User: The target is a PemK-like, MazF-like toxin of a type II toxin-antitoxin system from Alkalibacterium.

Target sequence: MHGSKMMNKTISPNDVVGLYVSYLDGTGGKRRPVLILKTYKEELSFFRLTSQYESKSSKIRKQYYPIKHWKEAGLKKPSWIDVGSVLKVNRTHLDSVTKIGALDTDDIDGLAQFIKKIDYHK

Starting antibody Fv, numbered sequentially along each chain: VH: QVQLLESGGKLVKPGGSLRLSCAASGFPIEDYYMIWIRQAPGKGLEWISYIRPFFDNPIYADSLMGRFTISRDNAKNSLYLQMNSLRTEDTAVYYCARIEKYISPKTGGPVTIIHWGQGTLVTVSS VL: DIVMTQSPLSLPVTPGEPASISCRSSQSLVDDDGYNLLEWYLQKPGQSPQLLIYLASNRFSGVPDRFSGSGSGTDFTLKISRVEAEDAGVYYCMQSLEYPLTFGGGTKVEIK

In silico complex, binder last:
Amino acid sequence: MHGSKMMNKTISPNDVVGLYVSYLDGTGGKRRPVLILKTYKEELSFFRLTSQYESKSSKIRKQYYPIKHWKEAGLKKPSWIDVGSVLKVNRTHLDSVTKIGALDTDDIDGLAQFIKKIDYHK
Amino acid sequence: QVQLLESGGKLVKPGGSLRLSCAASGFPIEDYYMIWIRQAPGKGLEWISYIRPFFDNPIYADSLMGRFTISRDNAKNSLYLQMNSLRTEDTAVYYCARIEKYISPKTGGPVTIIHWGQGTLVTVSS
Amino acid sequence: DIVMTQSPLSLPVTPGEPASISCRSSQSLVDDDGYNLLEWYLQKPGQSPQLLIYLASNRFSGVPDRFSGSGSGTDFTLKISRVEAEDAGVYYCMQSLEYPLTFGGGTKVEIK
Repeated sequence: MHGSKMMNKTISPNDVVGLYVSYLDGTGGKRRPVLILKTYKEELSFFRLTSQYESKSSKIRKQYYPIKHWKEAGLKKPSWIDVGSVLKVNRTHLDSVTKIGALDTDDIDGLAQFIKKIDYHK
Repeated sequence: QVQLLESGGKLVKPGGSLRLSCAASGFPIEDYYMIWIRQAPGKGLEWISYIRPFFDNPIYADSLMGRFTISRDNAKNSLYLQMNSLRTEDTAVYYCARIEKYISPKTGGPVTIIHWGQGTLVTVSS
Repeated sequence: DIVMTQSPLSLPVTPGEPASISCRSSQSLVDDDGYNLLEWYLQKPGQSPQLLIYLASNRFSGVPDRFSGSGSGTDFTLKISRVEAEDAGVYYCMQSLEYPLTFGGGTKVEIK
């Protein structure tokens, strides 16, 4: 298959990816794990991940889905999905996008159920 | 080009109902927070309701006593505002708008509310 | 709800002179990442609002550099270094830290 499709890093819904962004002052950068919801042209839509659950208020923690199989998703420690906001980024403004892994079926279903239960109107 | 076009605004008697529509073009409406904002004559802007992207039945009843309901039809690429039990103070120009919530770890990305419709006038009067 | 208070309500300005608009929030608009979730919009006569400034201080694409935003926490300022006739309209600040999204009452800039 030479000249054919290389196995390249295609980013798909439910992928866990690392976004790398240099600081504005040029002193380095920050890598942030996210859960991809959709790609459209150069835009990535995503939820942020966090491992800092215990330090958040109870109101904020209501919006954090605990990833059941975080190790299988390629994460190094217990992590939560912040479903409070869907965020976007133009990937041309990122230094890199690196695939870490993907949610398994149990977490895909669990996340969908979790979002269904969130009650913004009460 | 991204465009939003509201329609359905008209004169309605108090106690009546009205459904506003917002036709979107140039983007898939399900990918964005979509919002209704109103402006009474000579007054400022007032947020009414929003619907979040991607998720099944993400319907928010705006809390004006539960009288308004936002909804989305992805196949028609359209946003709706169902208004019930209308009152004279609901008289306003109603805008639909697209909200973008960008993470900005670096400059260069536009964020927040960029695209607004032209507005549709609802008049509630006897 | 987060209350947004603008001043002044009306601001007559001579062309070429500076203008300054204040916006104060009832609570801090700083999110967990340190961003100030405060935007500025201009509504020109007969038009829909348009974005000028996002995240307190970033000019939106195509906005002239005579517009600048500053401030943090609860106190924010929009400045126009040299007002032009096309800058006439009503300016609104908006917080996006939490729902409901809330706007200031508006500042009407009039060219004298």

Expert: All the structures and binding effects described here are computed predictions, not laboratory measurements.

User: The first variant is VH K106R, at a lysine that only grazes target Ser22, Leu24, His93 and Asp95. Is it predicted to bind more tightly or more loosely than the start?

Expert: Neither; it is predicted to bind about as well. The arginine rests against target Leu24, while VL Asp33 loses its salt bridge to target Arg48. One long, positive side chain seems as good as another here, so the start remains the running best.

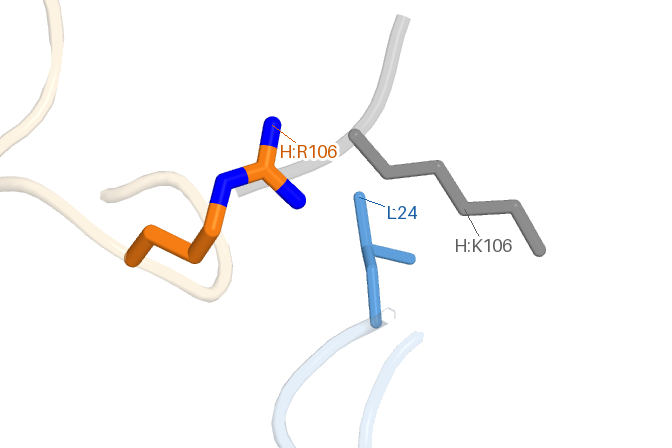
VH K106R beside target Leu24, with the old binder laid onto the new pose, the old side chain gray, the new one orange and target residues blue. Dashes in these pictures mark polar contacts in a single prediction; the text follows the consensus of the predictions, so the two can differ.

User: VH Arg52 brushes target Val83 and Ile115, and VL Tyr99 has no steady contact. Does VH R52F with VL Y99T weaken or strengthen the grip?

Expert: It greatly strengthens the predicted grip and becomes the running best. The pose shifts, and VH Phe52 lies against target Gly84, Val86 and Tyr120, while VL Thr99 skims target Lys59 and Tyr120. This largely nonpolar patch probably suits a ring better than a charge, though neither substitution is tested alone.

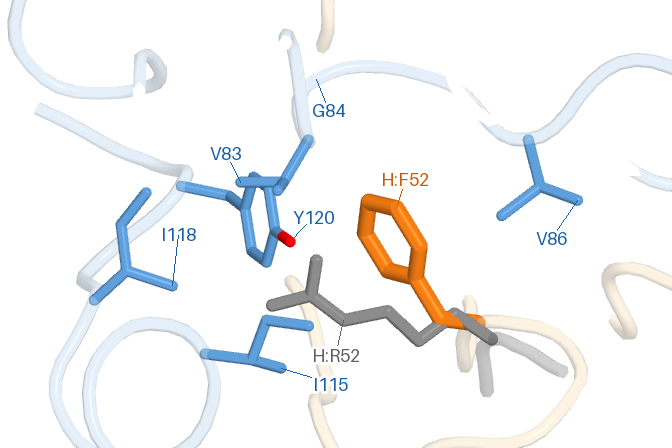
VH R52F among target Val83, Gly84, Val86, Ile115, Ile118 and Tyr120.

User: VH Lys101 hydrogen-bonds to target Ser85 and pairs backbones with target Lys88; VL Asp32 forms a salt bridge with target Lys56. What does VH K101E with VL D32Y do to binding?

Expert: Decline, and the predicted drop is large, so the running best stays. No reliable pose emerges to show new contacts. Reversing one charge and removing a salt bridge could each contribute.

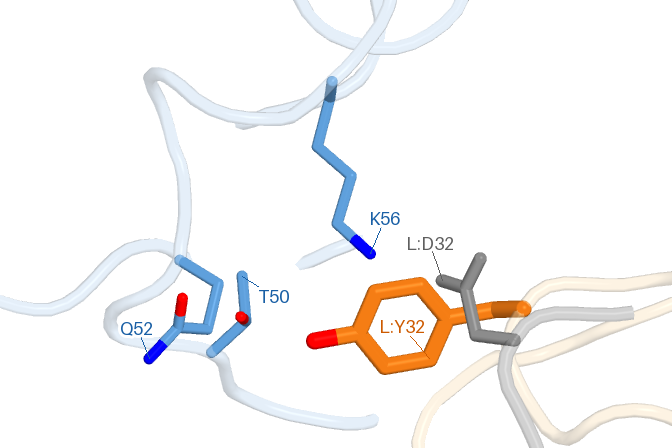
VL D32Y near target Thr50, Gln52 and Lys56, with the variant laid onto the earlier pose.

User: VL Asp33 lies against target Lys30 and forms salt bridges with it and target Arg32. Claim: VL D33E and the running best bind about equally. True or false?

Expert: True, as modelled, so the running best is unchanged. The glutamate still touches target Lys30 but bridges only to target Arg32. Keeping the negative charge probably suffices beside these basic residues.

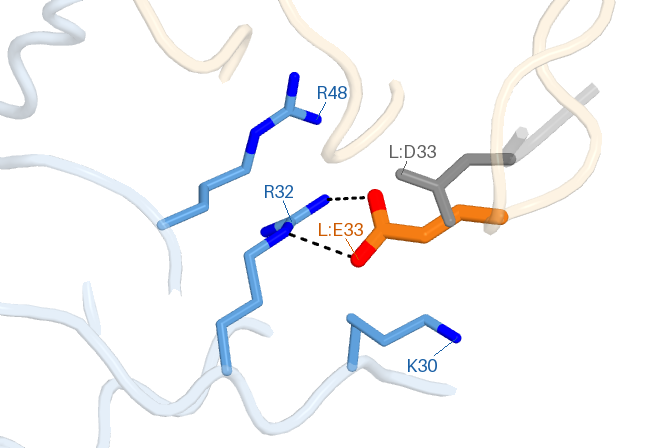
VL D33E with target Lys30, Arg32 and Arg48.

User: VH Tyr33 touches target Val86 and hydrogen-bonds to its backbone; VH Phe54 nestles among target Leu37, Lys38, Ser45 and Val86. Does VH Y33R with VH F54N bind more tightly or more loosely?

Expert: Far more loosely, by prediction, and the pair is dropped. There is no trustworthy pose, but swapping two aromatic rings for polar side chains plausibly strips away the packing around target Val86.

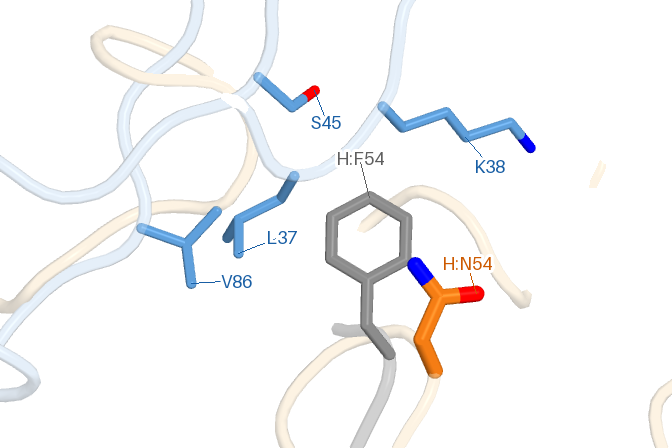
VH F54N near target Leu37, Lys38, Ser45 and Val86, with the variant laid onto the earlier pose.

User: VL D33E returns, replacing the aspartate bridged to target Lys30 and Arg32, alongside VL L37K, where the leucine makes no lasting contact. Is the grip weaker or stronger?

Expert: Stronger in the prediction, and both substitutions carry forward. VL Glu33 bridges to target Arg32, and VH Tyr32 and VH Tyr102 gain hydrogen bonds to target Glu43. Since VL D33E alone changes little, the gain seems to need VL Lys37. That lysine has no steady contact either, so its effect may be indirect.

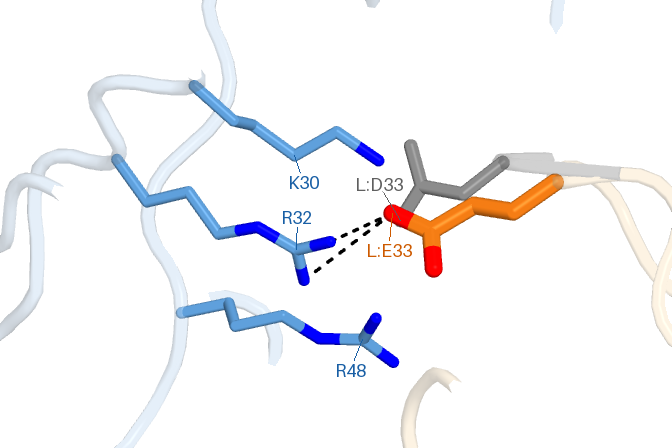
VL D33E in this variant, with target Lys30, Arg32 and Arg48.

User: Neither VH Ile99 nor VL Thr99 now touches the target consistently. Give a verdict on the effect of VH I99L with VL T99S.

Expert: None, as far as predicted binding goes, and the running best stands. The new residues also lack steady contacts, which probably explains why these conservative swaps are tolerated.

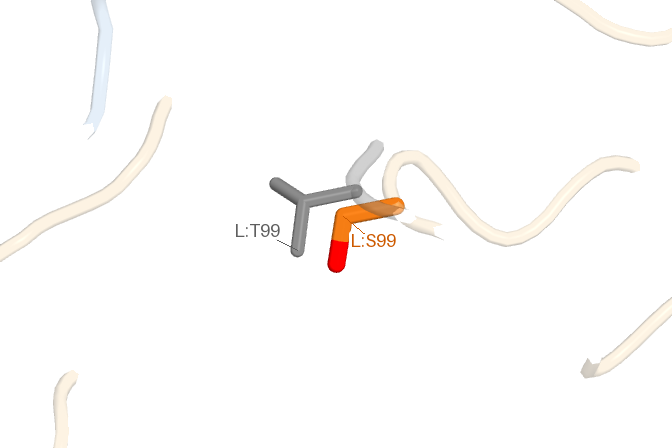
VL T99S, with no target residue close enough to draw.

User: VH Ile113 has no stable contact with the target. Claim: VH I113E binds about as well as the running best. True or false?

Expert: False; it is predicted to bind better and becomes the running best. VH Glu113 makes no stable contact itself. Elsewhere, VH Trp47 and VH Ile59 meet target His121, but VH Tyr102 lets go of target Glu43, and VH Glu100 comes near that like charge. These mixed changes do not clearly explain the gain.

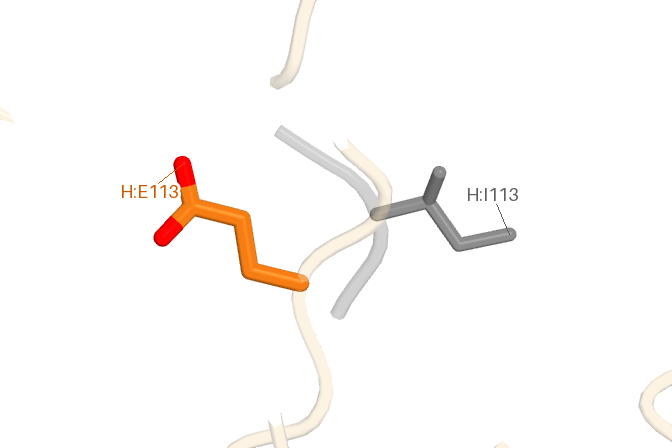
VH I113E, with the old binder laid onto the new pose and no target residue near enough to draw.

User: VH Phe52 now rests on target Tyr120. Does VH F52M bind more tightly or more loosely?

Expert: Neither; computed binding is similar, so phenylalanine stays. Methionine touches target Phe47 and Tyr120, while VH Tyr32 loses its hydrogen bond to target Glu43. Nonpolar bulk apparently serves here with or without a ring.

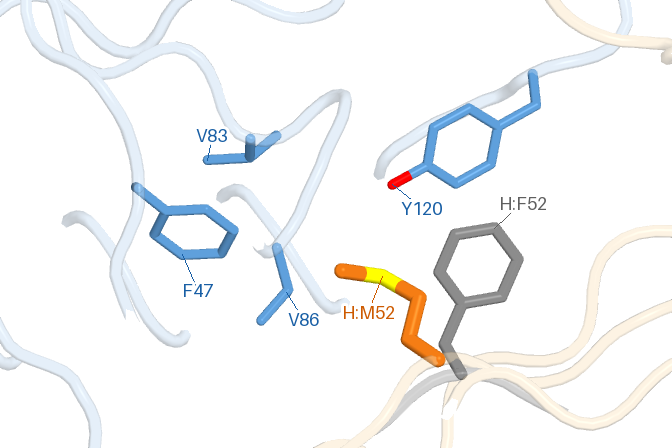
VH F52M with target Phe47, Val83, Val86 and Tyr120.

User: VH Pro53 sits against target Val86. Does VH P53S weaken or strengthen the grip?

Expert: It weakens the modelled grip, so proline is kept. Serine holds no steady contact, and packing is also lost between VH Tyr33 and target Val86 and between VH Asp31 and target Lys38. Proline probably supplies both a nonpolar surface and a loop shape that positions nearby residues.

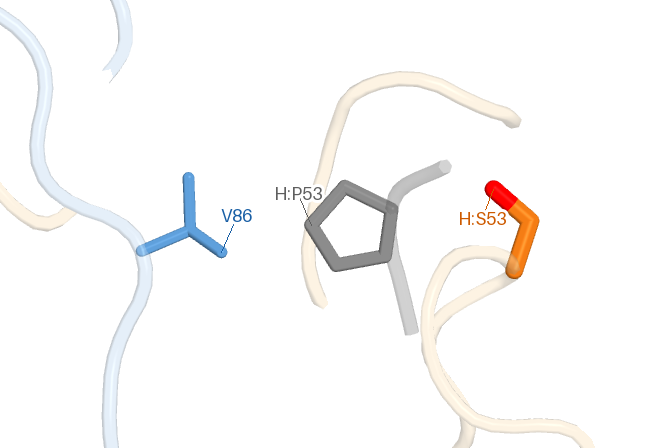
VH P53S beside target Val86.

User: VH I99L comes next with VL F60A, both at residues without steady target contacts. What is the consequence for binding?

Expert: None to speak of is predicted, and neither is adopted. Both new residues likewise lack steady contacts, while target His121 trades a hydrogen bond with VL Asp1 for one with VH Asp62. These swaps seem peripheral to the interface.

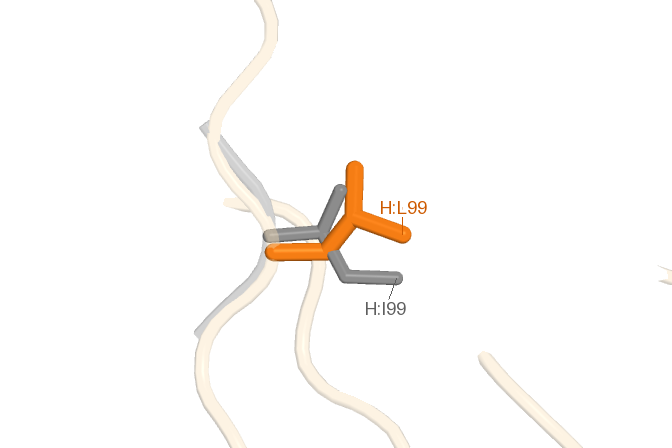
VH I99L, with no target residue within drawing range.

User: VH Tyr33 holds target Val86 through packing and a backbone hydrogen bond, and VH Tyr102 leans on target Lys88. Claim: VH Y33M with VH Y102G matches the running best. True or false?

Expert: False; it is expected to bind far worse and is set aside. VH Met33 has no steady contact, VH Gly102 scarcely reaches target Leu87 and Lys88, and VH Ile103 loses its backbone hydrogen bond to target Lys88. Either missing ring could matter, and glycine may also loosen the loop.

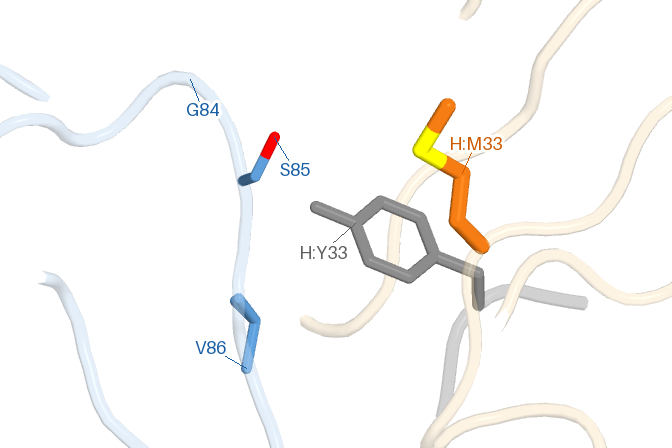
VH Y33M with target Gly84, Ser85 and Val86.

User: VH Y33W replaces that same tyrosine on target Val86, together with VL E98Y, at a glutamate salt-bridged to target Lys59. Is binding tighter or looser?

Expert: Much looser, as predicted structures have it, so the running best holds. VH Trp33 only grazes target Gly84 and Val86, without the hydrogen bond, and VL Tyr98 trades the salt bridge for contact with target Ile60. Tryptophan may fit poorly, but the lost charge pair could matter as much.

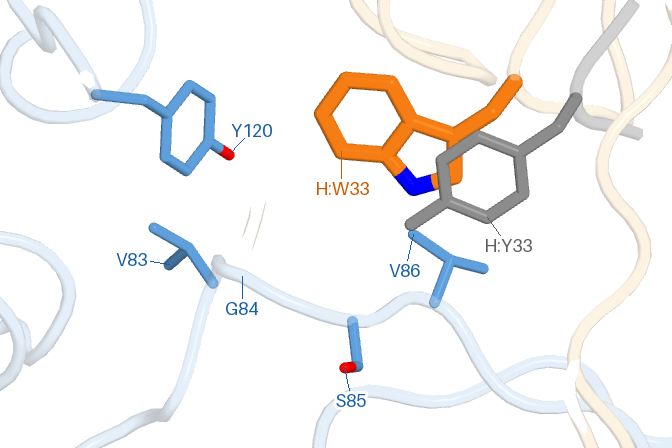
VH Y33W among target Val83, Gly84, Ser85, Val86 and Tyr120.

User: VH Pro53 contacts target Val86, while VH Pro110 lightly brushes target Arg32 and Leu87. Does VH P53W with VH P110W weaken or strengthen the grip?

Expert: It sharply weakens the predicted grip, and both prolines stay. VH Trp53 meets target Lys38, and VH Trp110 meets target Phe46 and Leu87. Yet VH Asp31 and VH Tyr33 lose the same packing as with VH P53S. That suggests losing VH Pro53 again disturbs its surroundings, though the other substitution may share the blame.

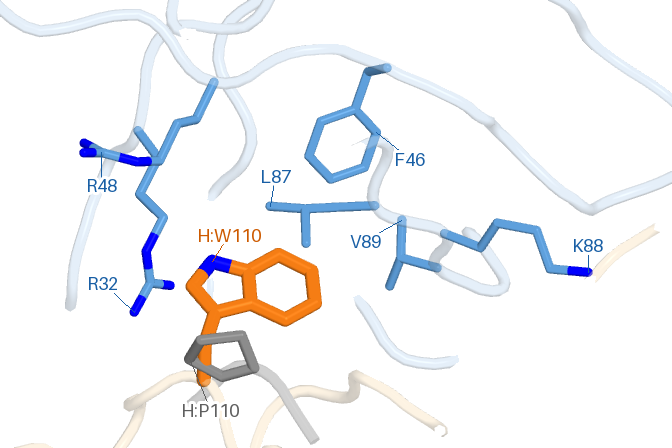
VH P110W with target Arg32, Phe46, Arg48, Leu87, Lys88 and Val89.

User: VH Phe54 fits against target Leu37, Lys38, Ser45 and Val86. Describe the effect of VH F54G.

Expert: Decline, a steep one in predicted binding, so phenylalanine remains. Glycine keeps none of those contacts, and VH Asn57 loses its hydrogen bond to the backbone of target Ile115. As a lone substitution, this points to the ring as an anchor, although added flexibility may also hurt.

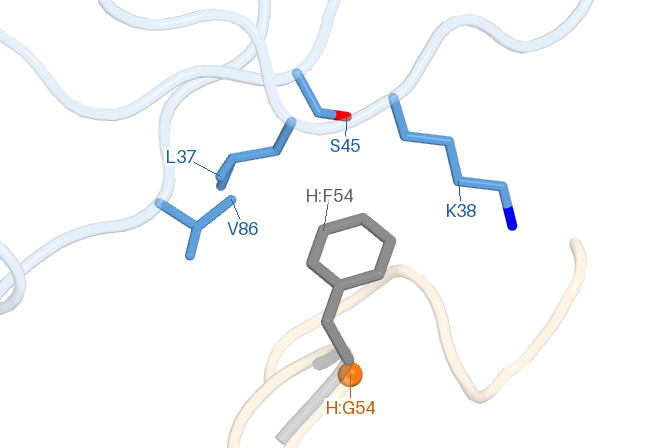
VH F54G with target Leu37, Lys38, Ser45 and Val86.

User: Which design is best overall, and what does this target want from a binder?

Expert: The best carries VH R52F and I113E with VL D33E, L37K and Y99T, and is predicted to bind far better than the start.

Its sequence: VH: QVQLLESGGKLVKPGGSLRLSCAASGFPIEDYYMIWIRQAPGKGLEWISYIFPFFDNPIYADSLMGRFTISRDNAKNSLYLQMNSLRTEDTAVYYCARIEKYISPKTGGPVTEIHWGQGTLVTVSS VL: DIVMTQSPLSLPVTPGEPASISCRSSQSLVDDEGYNKLEWYLQKPGQSPQLLIYLASNRFSGVPDRFSGSGSGTDFTLKISRVEAEDAGVYYCMQSLETPLTFGGGTKVEIK

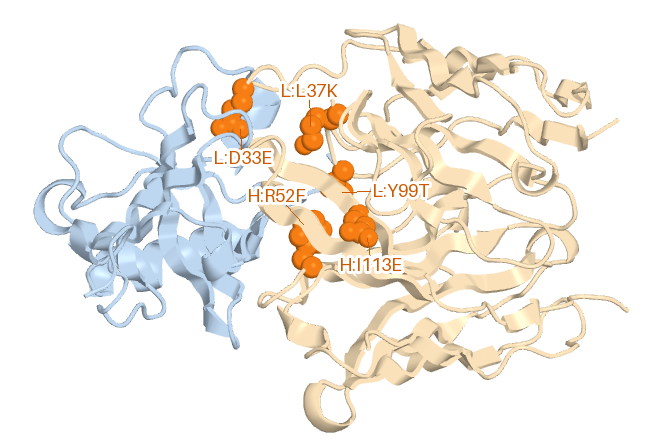
The final complex, with the target pale blue, the binder pale orange and side chains that differ from the start as orange spheres.

The predictions favor nonpolar packing around target Val86 and Tyr120: phenylalanine at VH 54, proline at VH 53, and phenylalanine or methionine at VH 52. On evidence from paired substitutions, they also favor keeping VH Tyr33 bonded to the backbone of target Val86, and VH Lys101 and VH Tyr102 in the stretch that pairs with target Lys88.

Around that core, acidic VL residues 32, 33 and 98 complement target Lys56, Arg32, Arg48 and Lys59, with either aspartate or glutamate serving at VL 33. VH Glu113, and VL Lys37 alongside VL Glu33, are favored for reasons the contacts leave unclear.

The predictions argue against removing the ring at VH 54 or replacing VH Pro53. Less directly, they warn against altering VH Tyr33, reversing the charge at VH 101, putting glycine at VH 102, or trading the VL salt bridges for aromatic bulk.